Side-chain swaps in a nanobody against a PAS domain-containing protein

The target is a PAS domain-containing protein from Alphaproteobacteria: MKLPVTRDLYDYWGRLKGERTAPDRAEIDPLAIRHILPDIFIIEVDPERRLPLRLCGARVNALWQCEQKGRLFPEWWSAQRQEAVAEAIRRVVDAETPLIAQARTASDRNAAEFELLLLPLRHFGRSCSRVLGSLAPAQRLEWGGIRPVGPLDLVAVRMLEDWLTEGSKEGWRRSAIARLAASNS

The starting binder is a nanobody, numbered sequentially along its chain: QVQLQESGGGLVQPGGSLRLSCAASGFTVSINKMYWVRQAPGEGREWVSVITADSGRGYYADSVKGRFTIARDNVKNTLYLLMDSLKSDDTAVYYCAARVVNPRTGKASHHWGQGTQVTVSS

Backbone model:
């Protein structure tokens, strides 16, 4: 994880879940994370897997210059990437495991790179049927707020399974999850 | 008491095939998340594959996708890794691992096997 928004959300989610695989959606306190709320969203994992957005922060909305609540998460992505994105969501909820990815604009004219975090949430103590996410630009967008970002491409994807790679010979730069999340995927 | 025991490693020529087994006891394979992880000499551990609980879907690292298949036998409570088109880069100790979840509390525990050596050499 390179970005403060991504690190802060991951750390918050990790504190809530404790030793569980995921916290419940109801445990999310907007006031505790108000500084990153504009960059986060929540996806419903509905039975038909259409993946509607139930909540979307103002900075995320500004990327497309319209409200994203109620739209389908795959619609953010280029047509060739929509299946991969749906698969990424399936992996997060089926495996109850965080996912980090790099994304970029499909158009060269308004080139931008983003860091995507997807976190499983349980709902009413049941299996994971929600995904908590963040989408933040890797650098300030000069055109941000002037025109829509357009479709995104999913560039690199990594499941965050810290316990599988603990004790790596890369030396332990403290086992801080942010350092493992910044690992080199 | 949870235990995982790998077997089926060995020496194989490039392009060859091998099947690893992981016998599990103390928990049910089909309702828990199971993994294959490898460690090459002098390297960190690398996730290879995972099979999910319930659905039994397999996911793979890009380095092995299309060549390796994760599977389970619910009757024998055993996990498999079917390895085809082996390359020298696949040389490693292969570990079976499990994330066992208490359904009442959601609390997870992590378990490792002892590993089995796979060597791909001409």
């Amino acid at each position: 994880m390179k970005l403060p928004v991504t690190r802060d959300l991951y750390d918050y989610w990790g504190r809530l879940k404790g030793e569980r695989t995921a916290p419940d959606r109801a445990e999310i306190d907007p006031l505790a994370i108000r500084h990153i709320l504009p960059d986060i969203f929540i996806i419903e994992v509905d039975p038909e897997r259409r993946l509607p957005l139930r909540l979307c922060g103002a900075r995320v909305n500004a990327l497309w210059q319209c409200e994203q609540k109620g739209r389908l998460f795959p619609e953010w992505w280029s047509a060739q990437r929509q299946e991969a994105v749906a698969e990424a969501i399936r992996r997060v909820v089926d495996a109850e495991t965080p996912l980090i990815a790099q994304a970029r604009t499909a158009s060269d004219r308004n080139a931008a790179e983003f860091e995507l975090l997807l976190l499983p949430l349980r709902h009413f103590g049941r299996s994971c049927s929600r995904v908590l996410g963040s989408l933040a630009p890797a650098q300030r967008l000069e055109w941000g707020g002037i025109r829509p970002v357009g479709p995104l491409d999913l560039v690199a994807v990594r499941m965050l399974e810290d316990w599988l790679t603990e004790g790596s010979k890369e030396g332990w730069r403290r086992s801080a999850i942010a350092r493992l999340a910044a690992s080199n995927s | 008491q949870v235990q995982l025991q790998e077997s089926g490693g060995g020496l194989v020529q490039p392009g060859g095939s091998l099947r690893l087994s992981c016998a599990a006891s103390g928990f049910t394979v089909s309702i828990n998340k199971m993994y294959w992880v490898r460690q090459a000499p002098g390297e960190g551990r690398e996730w290879v594959s995972v099979i999910t609980a319930d659905s039994g879907r397999g996911y793979y690292a890009d380095s092995v996708k299309g060549r390796f298949t994760i599977a389970r036998d619910n009757v024998k409570n055993t996990l498999y890794l079917l390895m085809d088109s082996l390359k020298s880069d696949d040389t490693a100790v292969y570990y079976c691992a499990a994330r066992v979840v208490n359904p009442r509390t959601g609390k997870a525990s992590h378990h490792w096997g002892q590993g089995t050596q796979v060597t791909v050499s001409s």

All structures and binding effects described here are computed, and none has been measured.

What would you expect from A108V, a swap in CDR3 where the alanine's backbone hydrogen-bonds to that of target E19?

Prediction: Expect stronger binding, probably. Valine keeps the bond and also rests against target R20 and T21, so its extra surface may help in this setting. This variant becomes the incumbent, the best design so far and the basis for the next step.

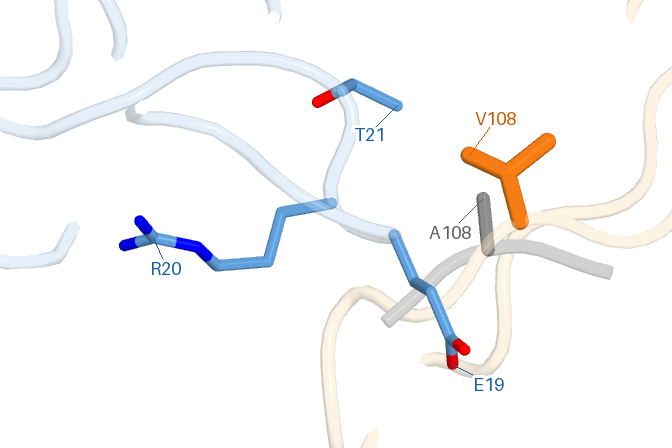
A108V near target E19, R20 and T21, with the old side chain gray, the new one orange and target residues blue. Here and below, any dashes link polar atoms that lie close in one sampled model; a bond that most other predictions lack is treated as absent in the text.

Is it true that K33N would leave binding unaffected? This CDR1 lysine touches target A95, hydrogen-bonds to T97 and forms a salt bridge with E161.

Prediction: No, binding would rise sharply. The binder shifts, with N33 hydrogen-bonding to the backbone of target A95. Binder S55 gains a bond to target D94, while binder K107 loses its salt bridge to target E19. A short, neutral amide may let the loops settle better than lysine does. The swap is kept.

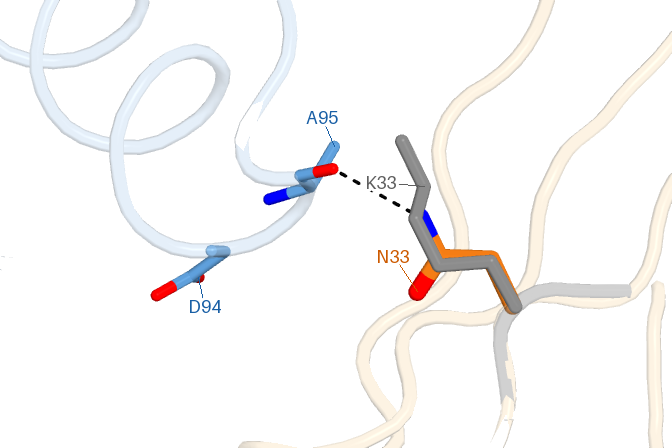
K33N near target D94 and A95, with the old binder laid onto the new pose.

Briefly: N33Y+T52I+Y59F and binding? Binder N33 bonds to the backbone of target A95, and T52 lies against target D94 and A95. Binder Y59 touches target R91 and hydrogen-bonds to D94.

Prediction: The swaps impair it severely, and the incumbent stays. Y33 and I52 still touch target A95, and F59 meets target E87, R90 and R91. However, the hydrogen bonds from binder positions 33 and 59 vanish, as does that from S55. Stripping polar partners from target D94 and A95 is the likely cost, though no single swap can be blamed.

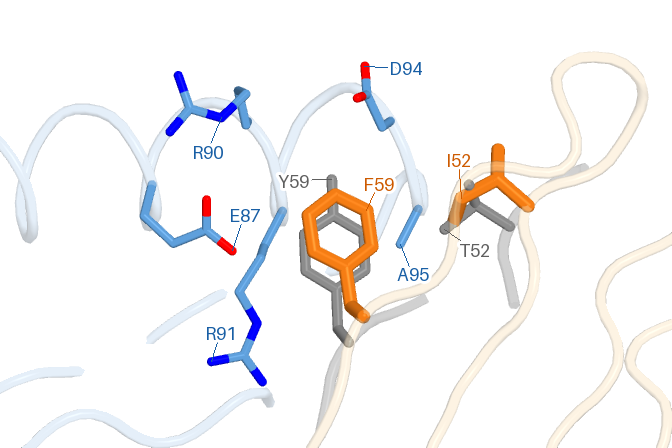
Y59F and T52I beside target E87, R90, R91, D94 and A95.

What would you expect from Y35V+G106E+K107T? Binder Y35 hydrogen-bonds to target E161 and lies against W163 and L164. In CDR3, G106 only grazes target E19, R20 and T21, while K107 touches E19.

Prediction: Expect much weaker binding, likely. V35 retains only the contact with target W163, E106 hardly reaches the target, and T107 still touches target E19. Losing the tyrosine's ring and hydroxyl seems the most plausible cause, although this step does not isolate it. The swaps are dropped.

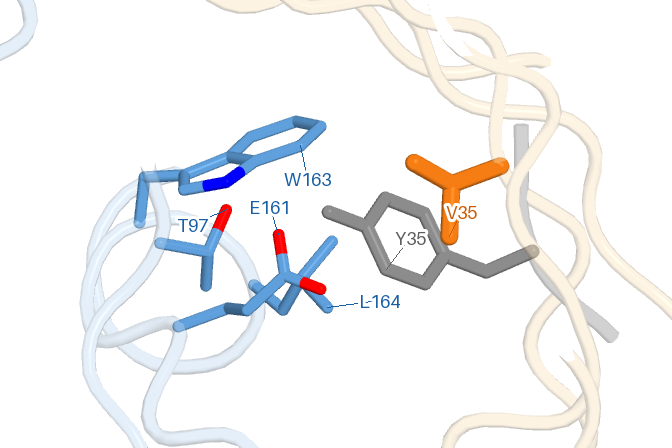
Y35V beside target T97, E161, W163 and L164.

Is it true that I31R+D54K+G106D would leave binding unaffected? Binder I31 has no consistent partner, D54 brushes target S127, and G106 skims target E19, R20 and T21.

Prediction: No, binding would rise. D106 lies against target R20 and forms a salt bridge with R122, while K54 hydrogen-bonds to the backbone of target C128. R31 remains without a steady partner, and binder S55 adds a backbone bond to target D94. An acid should suit that arginine-rich patch, but the credit belongs to the set, and all three swaps enter the incumbent.

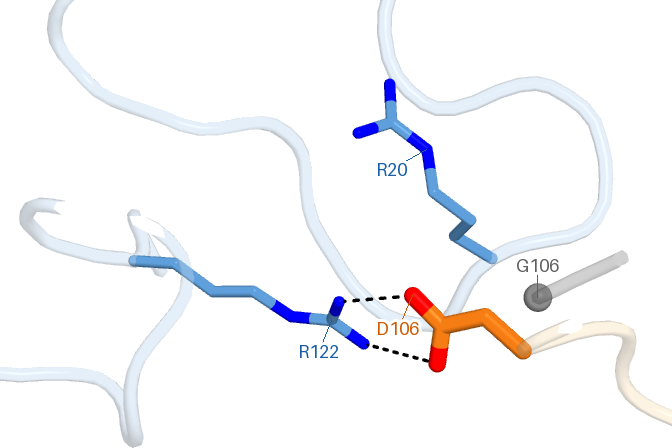
G106D beside target R20 and R122.

Briefly: N33E and binding? The amide that bonds to the backbone of target A95 gives way to a longer, acidic side chain.

Prediction: It impairs binding greatly, so N33 stays. The variant cannot be placed reliably on the target, leaving its contacts unknown. Glutamate cannot donate a hydrogen bond as asparagine can, and nearby target acids such as E161 may repel it.

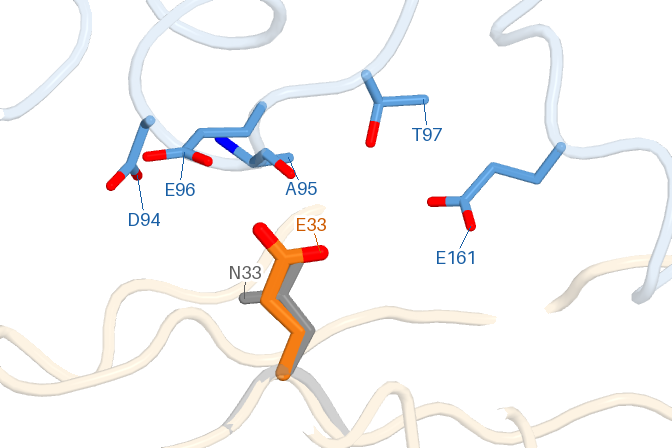
N33E laid onto the earlier design's pose, near target D94, A95, E96, T97 and E161.

What would you expect if A98I were applied to the binder? This CDR3 alanine only brushes target W163.

Prediction: Expect weaker binding, likely. Isoleucine makes no better contact with W163, and binder K54 loses its bond to target C128. The local contacts do not explain the decline, though added bulk might disturb the base of the loop. A98 is retained.

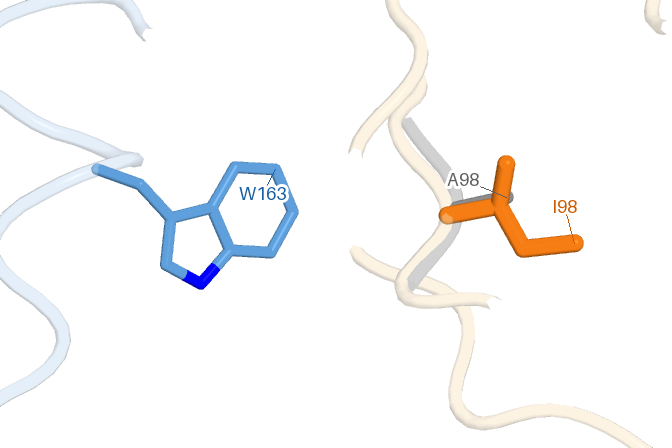
A98I beside target W163.

Is it true that A97K, replacing an alanine that sits against target W163, would leave binding unaffected?

Prediction: Yes, essentially unaffected. Lysine still touches W163, but the pose moves. Binder V37 trades target L164 for W163, and binder Y35 loses its bond to target E161 and its contact with L164. This patch seems to tolerate some rearrangement. With nothing gained, the incumbent stands.

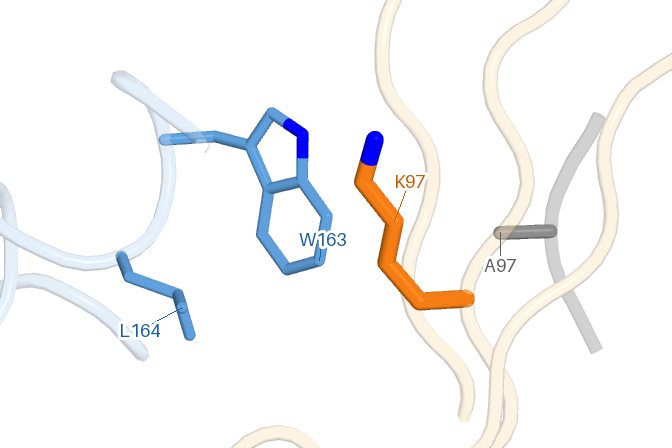
A97K beside target W163 and L164.

Briefly: N33F and binding? Here an aromatic ring replaces the amide bonded to the backbone of target A95.

Prediction: It impairs binding, and the swap is set aside. F33 leans on target A95 and E96, but its ring cannot supply the hydrogen bond. Binder R99 gains a salt bridge to target E161 while leaving T21, and binder K54 and S55 lose bonds involving backbone atoms. As with the other residues tried here, a compact, neutral hydrogen-bond donor appears to fit better.

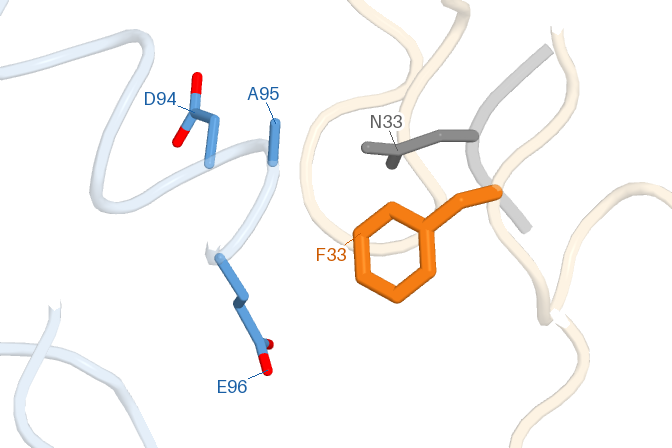
N33F beside target D94, A95 and E96.

What would you expect from Y35F+R99N+K107Y? Binder Y35 bonds to target E161 while touching W163 and L164. Binder R99 touches target T21 and bonds to the backbones of A95 and E96, and binder K107 meets target E19.

Prediction: Expect far weaker binding, likely. F35 keeps its hydrophobic contacts but loses target E161, N99 touches only target W163, and Y107 stays against E19. New framework contacts with target M159 and W172 evidently do not compensate. Since the E161 bond also disappears with A97K at no net cost, losing the arginine's reach is the stronger suspect, though unproven. None of the swaps is kept.

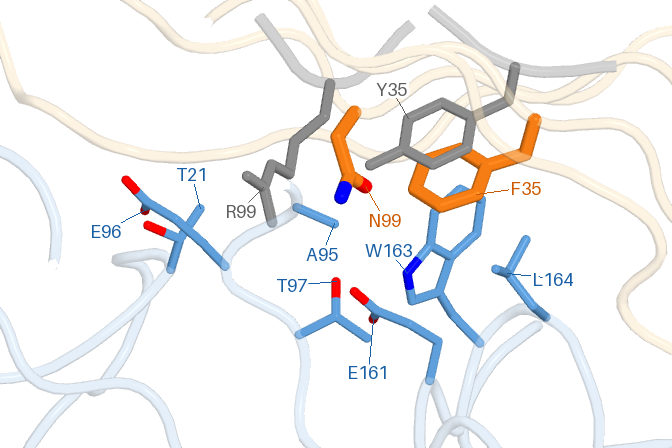
R99N and Y35F among target T21, A95, E96, T97, E161, W163 and L164.

Is it true that S55T would leave binding unaffected? This CDR2 serine hydrogen-bonds to target D94 through its backbone and side chain.

Prediction: Yes, binding would be much the same. Threonine also carries a hydroxyl, and it preserves that bonding while adding some packing against D94. Binder K54 loses its bond to target C128, suggesting that this bond is dispensable. The incumbent keeps S55.

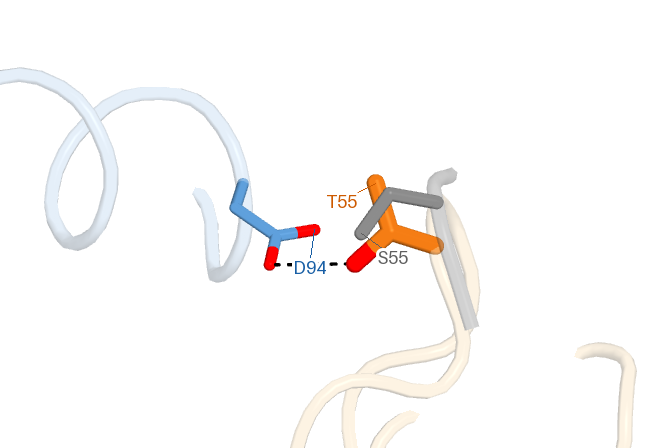
S55T beside target D94.

Briefly: V108N and binding? The valine rests on target R20 and T21, with its backbone bonded to that of target E19.

Prediction: It impairs binding, so V108 remains. Asparagine keeps the backbone bond but exchanges the packing for a hydrogen bond to target T21. Binder R99 leaves T21 and pairs with target E161, and binder K54 lets go of target C128. The new bond may not repay the cost of pulling an amide out of water.

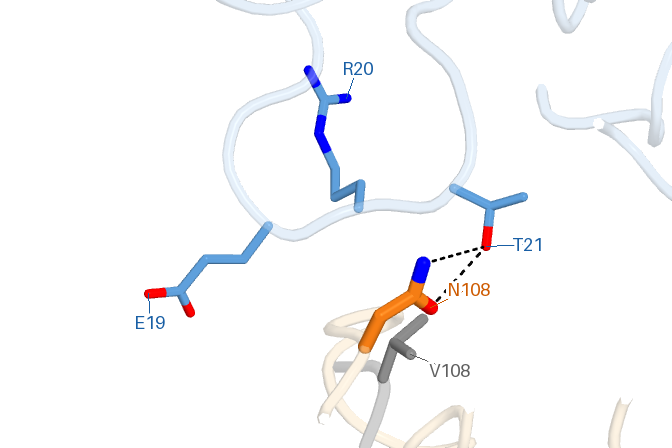
V108N beside target E19, R20 and T21.

What would you expect from V108A, which restores the starting residue where valine touches target R20 and T21?

Prediction: Expect roughly unchanged binding. Alanine gives up those contacts and keeps the backbone bond to target E19. Valine's earlier advantage therefore seems to depend on context, perhaps because the pose has since shifted and binder D106 now touches target R20. The incumbent retains valine.

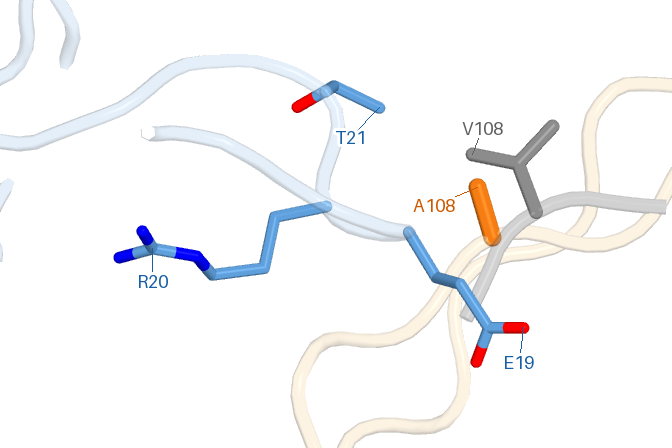
V108A beside target E19, R20 and T21.

Is it true that Y59M+R99G+D106Y would leave binding unaffected? Binder Y59 engages target R91 and D94, R99 holds the backbone of target A95 and E96, and D106 pairs with target R122.

Prediction: No, binding would drop steeply. The pose shifts, with M59 touching only target R91, G99 grazing target W163, and Y106 touching target R20 without the salt bridge. Polar links disappear at every swapped site, which probably explains the drop, although their shares cannot be separated. The incumbent is unchanged.

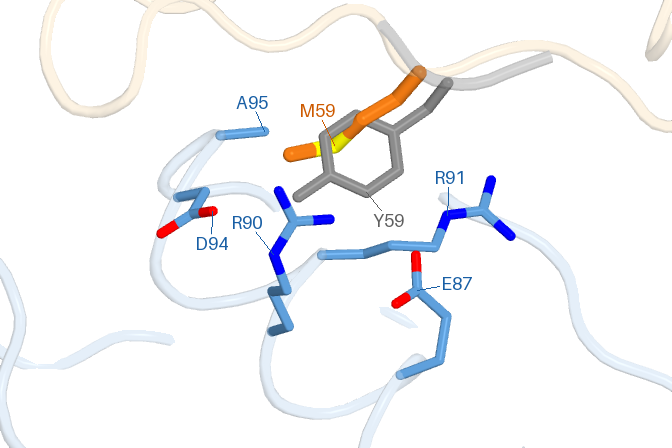
Y59M beside target E87, R90, R91, D94 and A95.

Briefly: T52R and binding? This CDR2 threonine hydrogen-bonds to target D94 and nestles against D94 and A95.

Prediction: It impairs binding severely, and T52 stays. Arginine forms a salt bridge with target E161, but brings its positive charge close to target R91. Binder positions 52 and 59 both stop hydrogen-bonding to target D94. Repulsion and crowding probably outweigh the new ion pair.

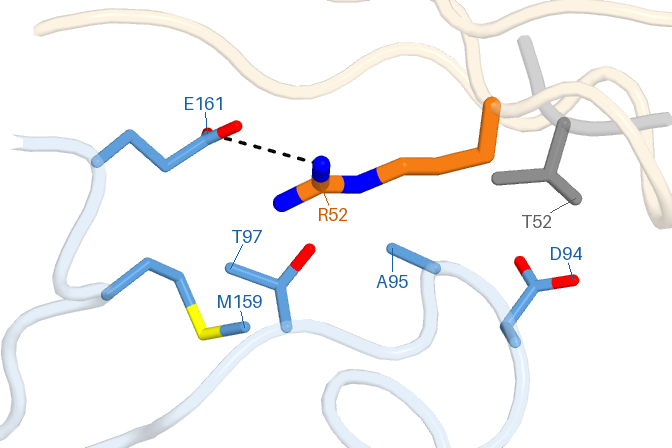
T52R among target D94, A95, T97, M159 and E161.

The best design overall carries I31R+K33N+D54K+G106D+A108V and is predicted to bind far better than the start, with a confidently modelled interface. Its sequence is: QVQLQESGGGLVQPGGSLRLSCAASGFTVSRNNMYWVRQAPGEGREWVSVITAKSGRGYYADSVKGRFTIARDNVKNTLYLLMDSLKSDDTAVYYCAARVVNPRTDKVSHHWGQGTQVTVSS

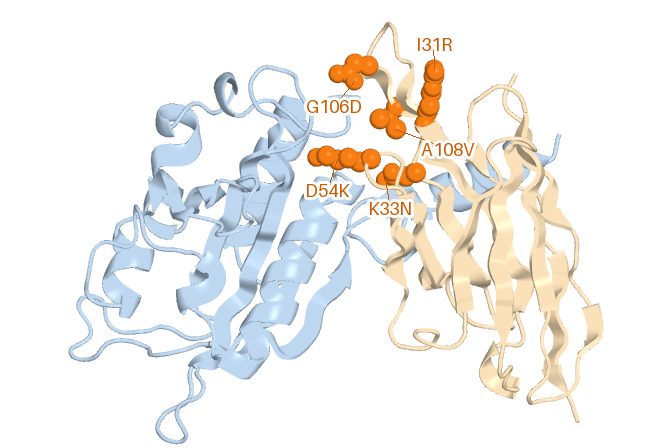
The whole final complex, with the target pale blue, the binder pale orange and side chains that differ from the start as orange spheres.

So what does this target want from a binder? The predictions favor hydrogen-bonding partners for target D94 and the backbone of A95 and E96. On the binder, that means a compact, neutral amide at 33, small hydroxyl-bearing residues at 52 and 55, and probably tyrosine at 59 and arginine at 99. They also favor covering target W163 and L164 with binder Y35, supported by V37, W47, A97, H110 and W112, and an acid at binder 106 facing target R20 and R122. The evidence for binder positions 35, 59, 99 and 106 comes only from combined swaps. At binder 108, a small nonpolar residue suits the backbone pairing with target E19.

On the binder, the predictions disfavor charged or aromatic residues at 33, arginine at 52, isoleucine at 98 and asparagine at 108. They give no general reward for an added contact or salt bridge, especially when it costs hydrogen bonds around target D94 and A95.